The starting design is an antibody Fv set against the β-strands of a DUF2024 domain-containing protein from Alteromonadales. All structures and binding outcomes here are a model's in silico predictions, not measurements.

Target: MQIHIYDTHVHTASGQYIHFDVLVNSDNVNQVDRYAKQYLASLGIQIDSIKQSRCNFCHSEAANPEVQNNITNHGHSIIRL

Starting design: VH: QVQLQESGPGLVKPSETLSLTCTVSGFLDFLKGYHWVRQAPGKGLEWLGVIYASGGTNYNTPFTSRLTISVDTSKNQFSLKLSSVTAADTAVYYCARAVHFPLDHWGQGTLVTVSS VL: EIVLTQSPDFQSVTPKEKVTITCRASQSVDFFLHWYQQKPDQSPKLLIKHASILQSGIPSRFSGSGSGTDFTLTINSLEAEDAATYYCQQSDESPSTFGQGTKLEIK

Folding the sequences together gives this model.
């Protein structure tokens, strides 16, 4: 399974820095922003608390088995950095 | 604590191909980028390109016709080949690793001299 | 290609002084600007990532600031071991590029 890695950086108004990858297959590249927001919400971080953010395509590669399973079941995978 | 070590000939003749290998302690990891950077004597740092364990590459624009970066995951190695070298390619060559950027782990560097 | 211009090229400094090195980008690089230290005959060592984040194991006298086009590396109380060449690097756009370097010497 080929995946696309989106390097995501978030700075909150309170001074937190959250760095994570959003990993998707080709079917879900248009959902990356939604997946990033879902992950931030799971950390208790709301959109209105974000001072600055950036989410950029980095590269594509073959998924490992864990990432492939996450994408099959949930449409995406998150790796916190 | 990953360690990187460059190896290869320190002397290359003009018009020939410069060939270097970087050996990585442990495995070539998923998501890690494996980079080449060089530094001409007394000069600054120049990024050459990156390879990922799956074989995807991105090269610095001036080098796209001469540079090949490759990976051998069975040996935990990645390599640089630079064809048609001139004296301008004399430099210390570093291999490095990152998750995206910046480059947080570096090899010791190896001097390659291009001379007749 | 994004050009990074460092200032000064060279500075002779006294221990315990505050040192400021600047890096100016030819276009915005957002916060994708990193600082490295290189001592003679050594490989570069990462100091600051993403403009302002101190790399693990780096002394707290080092700090970074800025965003967009103007960035600063600060050494708040210079130590003798800080004599080195310092480089900024942008990673916002390919190809990634480095500044020309700033050499610090101890008086």
């Amino acid at each position: 399974m080929q995946i696309h890695i989106y390097d995501t950086h978030v700075h909150t108004a309170s001074g937190q820095y959250i760095h994570f990858d959003v990993l998707v297959n080709s079917d879900n590249v248009n959902q990356v922003d939604r997946y990033a927001k879902q992950y931030l919400a799971s950390l208790g971080i709301q959109i209105d608390s974000i001072k600055q953010s950036r989410c950029n395509f980095c590269h594509s590669e073959a998924a490992n088995p864990e990432v492939q399973n996450n994408i099959t079941n949930h449409g995406h995978s998150i790796i916190r950095l | 604590q990953v360690q990187l070590q460059e190896s290869g000939p320190g002397l290359v003749k003009p018009s020939e191909t410069l060939s270097l290998t970087c050996t990585v302690s442990g495995f070539l990891d998923f998501l890690k980028g494996y980079h080449w950077v060089r530094q001409a004597p007394g000069k600054g740092l120049e990024w050459l390109g990156v390879i990922y364990a799956s074989g995807g590459t991105n090269y610095n624009t001036p080098f796209t016709s001469r540079l090949t970066i490759s990976v051998d995951t069975s040996k935990n190695q990645f390599s640089l080949k630079l064809s048609s070298v001139t004296a301008a390619d004399t430099a210390v060559y570093y291999c490095a690793r990152a998750v995206h950027f910046p480059l947080d782990h570096w090899g010791q560097g190896t001097l390659v001299t291009v001379s007749s | 290609e994004i050009v990074l211009t460092q200032s000064p090229d060279f500075q002779s400094v006294t221990p315990k002084e505050k040192v400021t090195i600047t890096c100016r980008a030819s276009q915005s690089v957002d916060f994708f600007l990193h600082w490295y230290q290189q001592k003679p005959d050594q490989s570069p060592k990462l100091l600051i990532k993403h403009a302002s984040i101190l790399q693990s194991g780096i002394p707290s006298r080092f700090s970074g600031s800025g965003s967009g086009t103007d960035f600063t590396l600060t050494i708040n109380s210079l130590e003798a071991e800080d004599a080195a060449t310092y480089y900024c690097q942008q990673s916002d756009e390919s190809p990634s590029t480095f500044g020309q370097g700033t050499k610090l010497e101890i008086k």

Numbering runs sequentially along each chain, without an antibody scheme. Binder residues are marked heavy or light, and all others are the target's.

In CDR-H1, heavy F30 and L31 meet a largely hydrophobic patch that includes target I3, I5, L23 and I79. CDR-H2 lies against target H59 and E61, while CDR-H3 reaches D7, D21, C58 and L81. The light chain covers target H9, H11, Y17, Q52 and R54.

## Design 1: heavy F30Y and light F32W/D92L

Heavy F30 rests on target I3, L23, E61 and V67. Light F32 touches target H9 and R54, and light D92 forms a salt bridge with that arginine. Replacing all three is predicted to be severely damaging. The model finds no reliable placement for the binder, so the cause is unresolved and the starting design is kept.

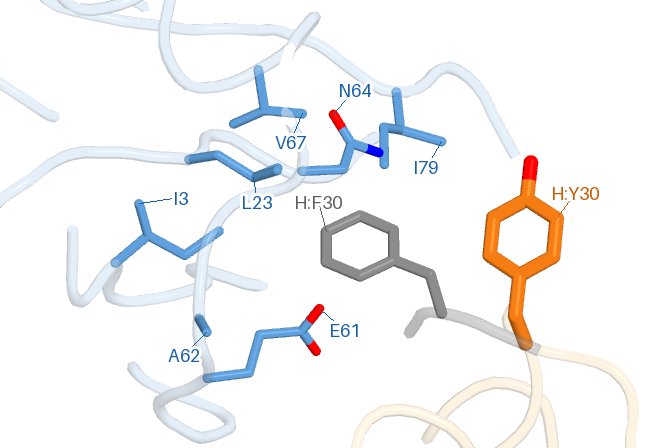
Heavy F30Y, with the old side chain gray, the new one orange, and target residues including I3, L23, E61 and V67 blue. These views use one predicted model apiece and draw its polar contacts as dashes; the description keeps to bonds found in a majority of the models.

## Design 2: heavy V99R

Heavy V99, in CDR-H3, touches only target L81. With arginine here, predicted affinity increases, and this becomes the best design so far.

The arginine keeps that contact and adds a salt bridge to target D21 and a hydrogen bond to the backbone of I79. Its long aliphatic stem probably does the work of valine, while its charged tip reaches polar partners that valine cannot use.

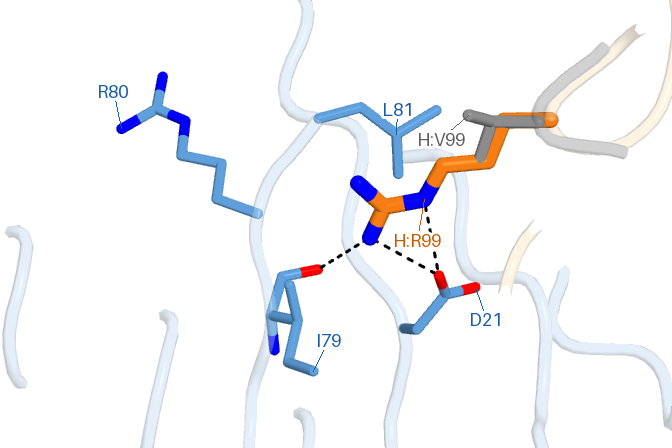
Heavy V99R with target D21, I79, R80 and L81.

## Design 3: heavy H100R and light F31Y

Heavy H100 sits among target D7, D21 and C58, hydrogen-bonding to D21. Light F31 lies against target H9, H11, Q52 and R54. The variant is far less likely to bind, by the model, and is dropped. With no dependable structure, neither replacement can be singled out, though arginine may be too long for the histidine's site despite the nearby acids.

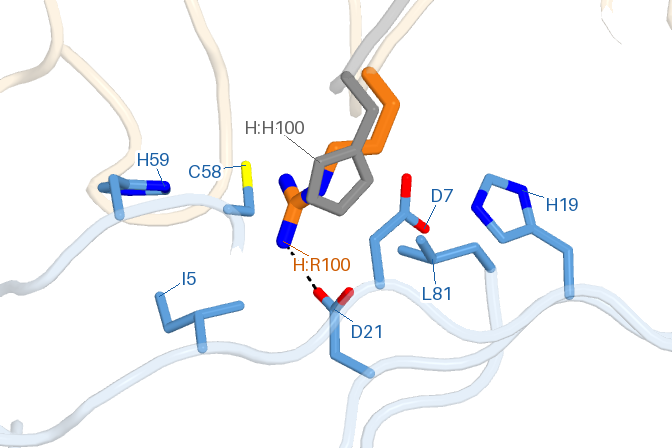
Heavy H100R with target residues including D7, D21 and C58.

## Design 4: heavy R99E and light I53N

Heavy R99 engages target D21, I79 and L81, and light I53 leans on target Y17. The pair is expected to reduce affinity greatly and is discarded. No trustworthy complex emerges, but glutamate would plausibly repel target D21, and asparagine may be a poorer partner for an aromatic ring.

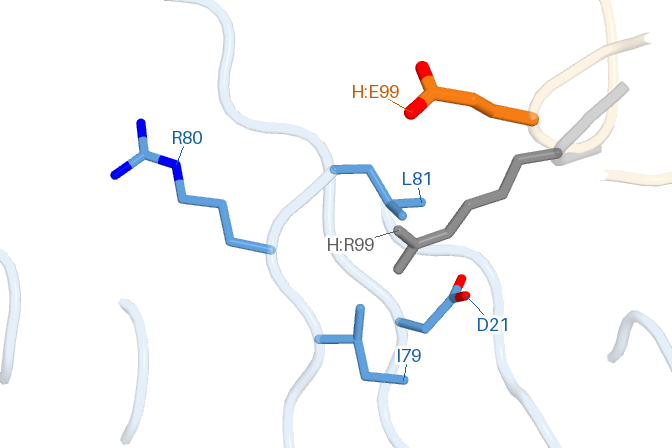
Heavy R99E beside target D21, I79, R80 and L81.

## Design 5: heavy A53K/S54Y

In CDR-H2, the backbone of heavy A53 hydrogen-bonds to target E61, while heavy S54 bonds to target E61 and the backbone of S60. The replacements are predicted to be advantageous, and both join heavy R99 in the best design so far.

The tyrosine lies across target E61 and A62, forming a main-chain hydrogen bond with A62, whereas the lysine only grazes E61. The wider footprint may explain the gain, although neither replacement is tested alone.

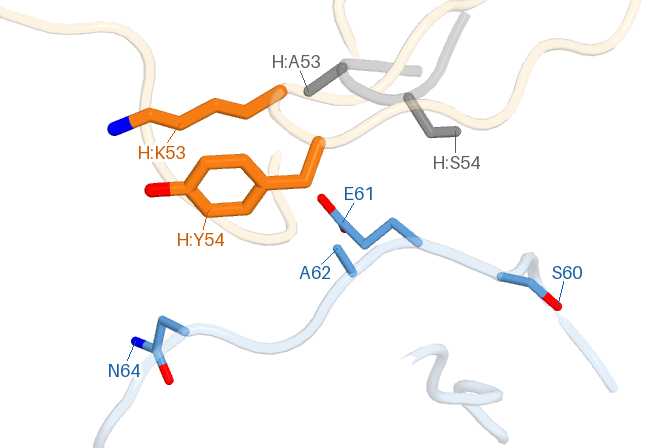
Heavy A53K/S54Y with target S60, E61, A62 and N64.

## Design 6: heavy R99M and light F32L

Heavy R99 pairs with target D21 and touches L81, while light F32 spans target H9 and R54. Predicted affinity decreases, so neither replacement is kept.

Methionine still meets target L81 but cannot make the salt bridge. Leucine reaches target H9 but not R54. Each preserves only part of its predecessor's role, and either loss could account for the decline.

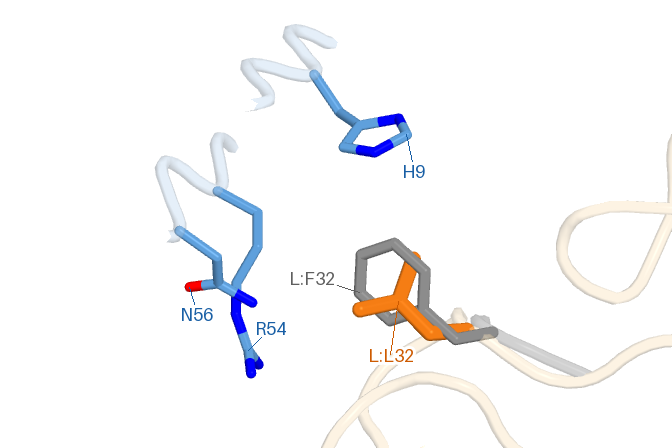
Light F32L with target H9, R54 and N56.

## Design 7: heavy F30M

In the best design so far, heavy F30 nestles against target I3, E61, A63, N64 and V67. This single replacement is predicted to impair binding sharply, and phenylalanine stays.

Methionine makes a backbone hydrogen bond to target H59, but of the ring's partners it retains only E61. Hydrophobicity alone seems insufficient: a broad, rigid ring probably fills this patch as a flexible chain cannot.

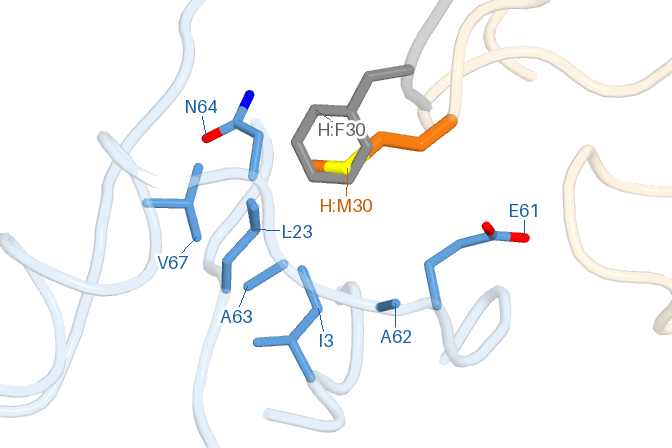
Heavy F30M with target residues including I3, E61, A63, N64 and V67.

## Design 8: heavy K53Y/Y54S/R99V

Heavy K53 brushes target E61, heavy Y54 covers target E61 and A62, and heavy R99 contacts target D21 and L81. The combination is predicted to be damaging and is not carried forward.

The new tyrosine makes as little contact as the lysine did. The other two positions return to their starting residues, giving up target A62 and the salt bridge to D21. Design 2 suggests that losing the arginine contributes.

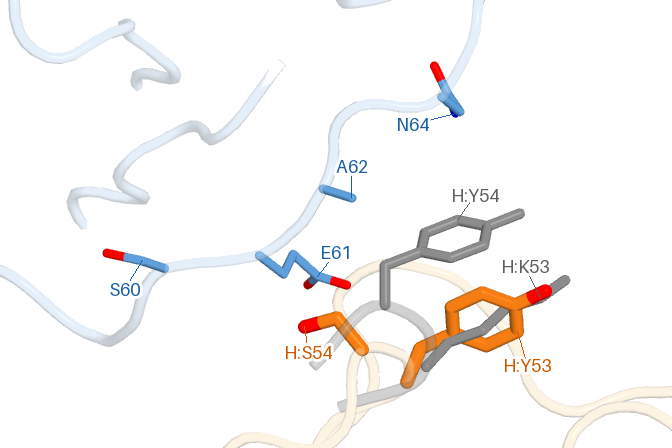
Heavy K53Y/Y54S with target S60, E61, A62 and N64.

## Design 9: heavy K32Y/Y54S and light D30E

Heavy K32 has no lasting contact with the target, heavy Y54 rests on target E61 and A62, and light D30 forms a salt bridge with target R54. Together the replacements are expected to enhance affinity, and all three enter the best design so far.

Light E30 keeps the salt bridge and hydrogen-bonds to target Q52, perhaps helped by its extra length. Heavy S54 trades target A62 for a bond to the backbone of S60, and heavy Y32 still finds no stable partner. Nearby, heavy F30 shifts its contacts toward target I5 and L23. No single replacement can be credited, but the gain evidently does not need tyrosine at heavy 54.

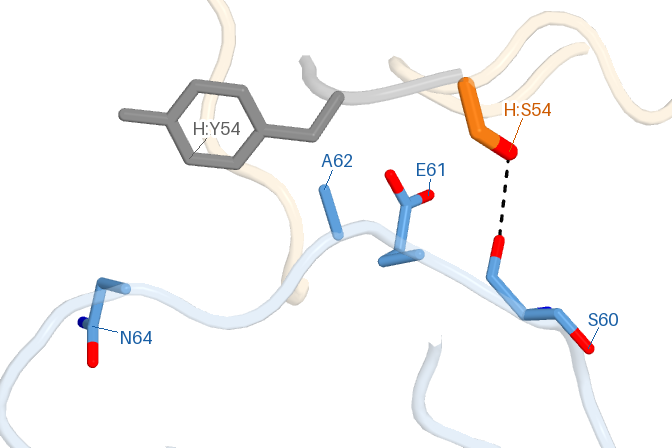
Heavy Y54S with target S60, E61, A62 and N64.

## Design 10: heavy F30R

Heavy F30 now contacts target I3, I5, L23, E61 and N64, with a backbone hydrogen bond to H59. Predicted affinity decreases steeply with arginine, which is not adopted.

Only the contacts with target H59 and E61 survive at this position, and CDR-H3 loses some of its hold as well. A charged group is probably a poor match for the aliphatic patch.

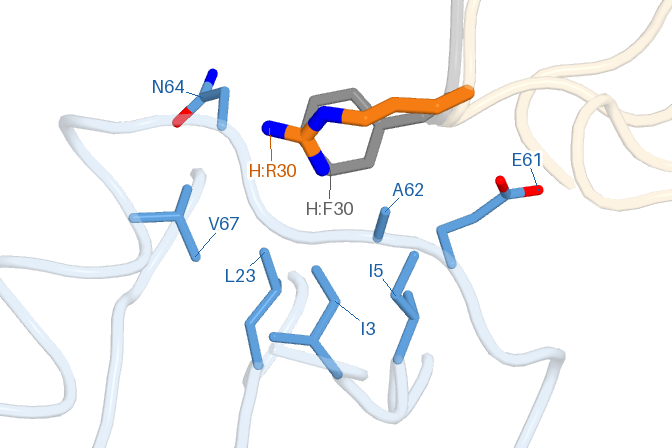
Heavy F30R with target residues including I3, I5, L23 and E61.

## Design 11: heavy H100F and light I53V

Heavy H100 fits against target D7, D21, C58 and L81 and hydrogen-bonds to D21. Light I53 touches target Y17. By the model, this design is much less likely to bind, and it is set aside.

Valine still meets target Y17, but phenylalanine retains only C58. The heavy replacement is therefore the likelier cause, since a nonpolar ring offers the aspartates no hydrogen bond.

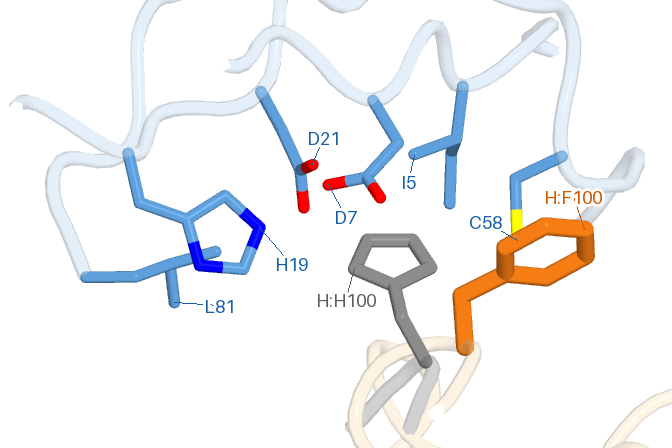
Heavy H100F with target residues including D7, D21, C58 and L81.

## Design 12: light D92Y

Light D92, in CDR-L3, forms a salt bridge with target R54. Tyrosine is predicted to be tolerated, with essentially no change in binding, and the best design so far keeps aspartate.

The tyrosine lies against target R54 and hydrogen-bonds to it through the backbone, while light E30 also loses its salt bridge. The new contacts may roughly offset the lost charge pairing.

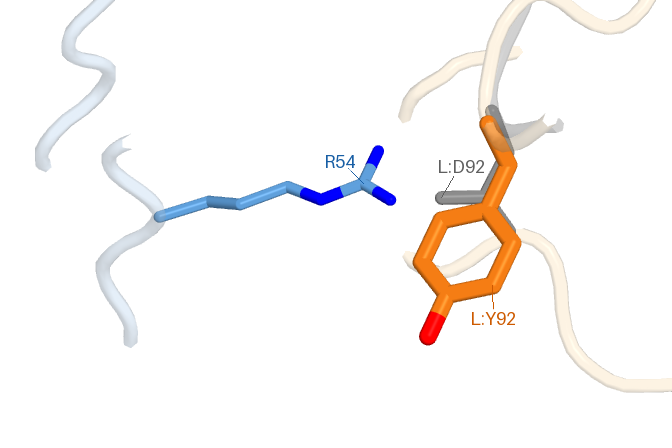
Light D92Y beside target R54.

## Design 13: heavy Y52Q/S54H

Heavy Y52 rests on target C58 and H59, and heavy S54 bonds to target S60 and E61. The pair is predicted to impair binding severely and is dropped.

Glutamine hydrogen-bonds to target H59 but leaves C58, while histidine keeps the serine's contacts and adds a bond to E61. The added hydrogen bonds apparently fail to compensate for the lost aromatic surface, or for the extra bulk at heavy 54.

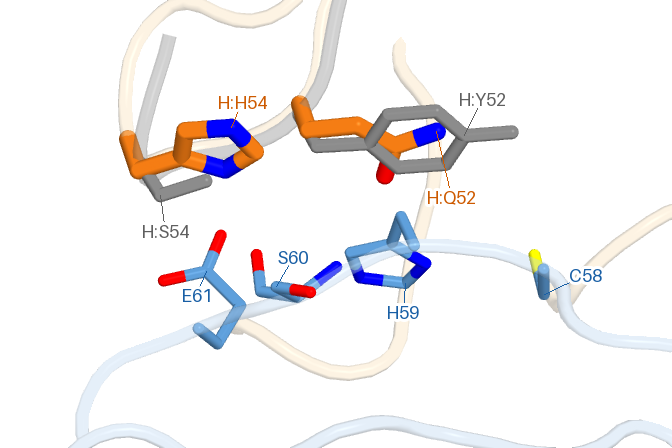
Heavy Y52Q/S54H with target C58, H59, S60 and E61.

## Design 14: heavy K53R and light F32W

Heavy K53 bonds through its backbone to target E61, and light F32 sits against target H9 and R54. These conservative replacements are expected to reduce affinity greatly, and neither is kept.

Both new residues retain the same partners, so the contacts do not explain the result. Light W32 also appears in design 1, which raises the possibility that the larger ring fits poorly, but neither design isolates it.

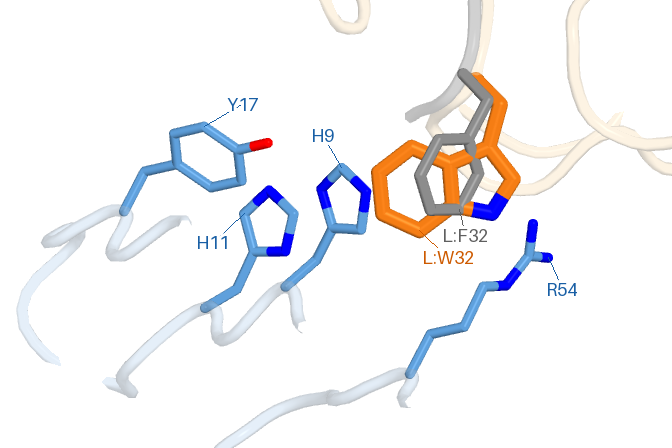
Light F32W with target H9, H11, Y17 and R54.

## Design 15: heavy L31F/R99K

Heavy L31 touches target I79. Heavy R99 pairs with target D21, bonds to the backbones of I79 and R80, and lies along L81. The replacements are predicted to be highly damaging and are discarded.

Phenylalanine scarcely meets target I79, and lysine keeps only L81. Positive charge alone may not substitute for arginine's forked array of hydrogen-bond donors, though the change at heavy 31 could share the blame.

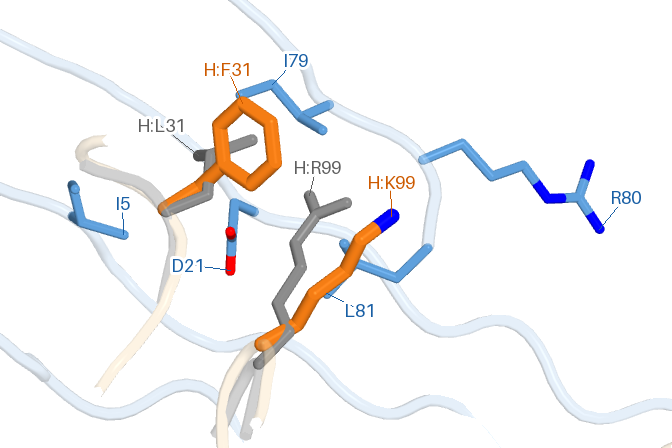
Heavy L31F/R99K with target I5, D21, I79, R80 and L81.

## Design 16: heavy F30I/K53S and light D92Y

Heavy F30 covers the patch around target I3, I5 and L23, heavy K53 bonds to target E61, and light D92 pairs with target R54. Predicted affinity decreases, leaving the best design so far unchanged.

Isoleucine loses the hydrophobic patch, serine adds a hydrogen bond to target E61, and tyrosine behaves as in design 12. Because that tyrosine is tolerated alone, the missing ring at heavy 30 is the most plausible cause.

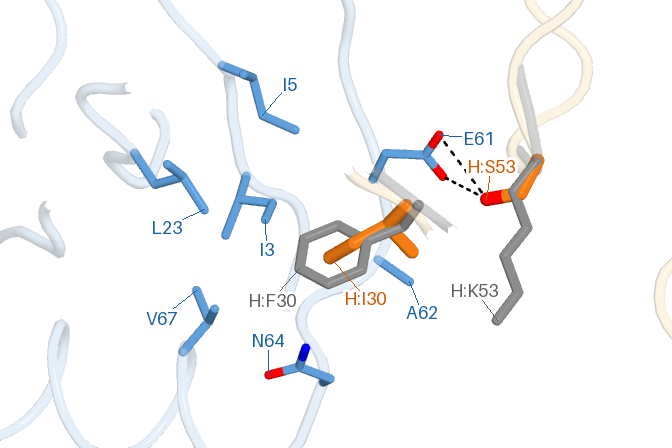
Heavy F30I/K53S with target residues including I3, I5, L23 and E61.

## The resulting binder

The best overall is design 9, which carries heavy K32Y/A53K/V99R and light D30E. Its interface is modelled with confidence, and its predicted binding is far better than that of the starting design.

Final design: VH: QVQLQESGPGLVKPSETLSLTCTVSGFLDFLYGYHWVRQAPGKGLEWLGVIYKSGGTNYNTPFTSRLTISVDTSKNQFSLKLSSVTAADTAVYYCARARHFPLDHWGQGTLVTVSS VL: EIVLTQSPDFQSVTPKEKVTITCRASQSVEFFLHWYQQKPDQSPKLLIKHASILQSGIPSRFSGSGSGTDFTLTINSLEAEDAATYYCQQSDESPSTFGQGTKLEIK

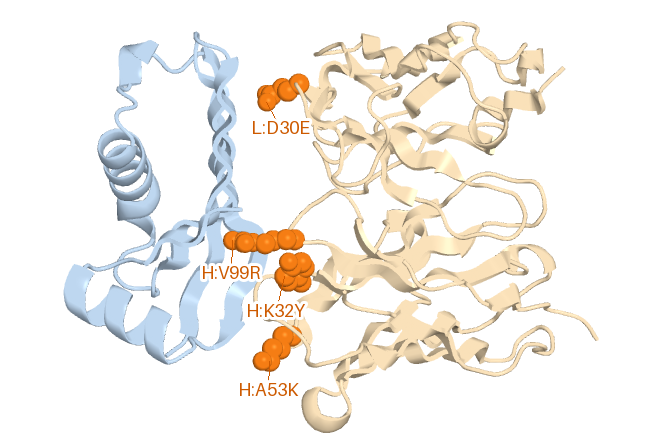
The whole final complex, with the target pale blue, the binder pale orange and side chains that differ from the start as orange spheres.

The predictions favor a binder anchored by heavy positions 30, 99 and 100. At heavy 30 they favor phenylalanine against target I3, I5 and L23. At heavy 99 they favor arginine, the only replacement predicted to improve binding on its own, which joins target D21 to the backbone of I79 and R80. At heavy 100 histidine appears to suit target D7 and D21, although its alternatives are tried only alongside other changes.

Around these anchors, and more tentatively, the predictions favor tyrosine at heavy 52, phenylalanine at light 32 and an acidic residue at light 30 near target Q52 and R54. There is latitude at heavy 54, for serine or tyrosine, and at light 92, for aspartate or tyrosine. They argue against removing the ring at heavy 30, placing nonpolar or acidic side chains beside target D21, and assuming that a similar residue or an extra hydrogen bond will preserve a close fit.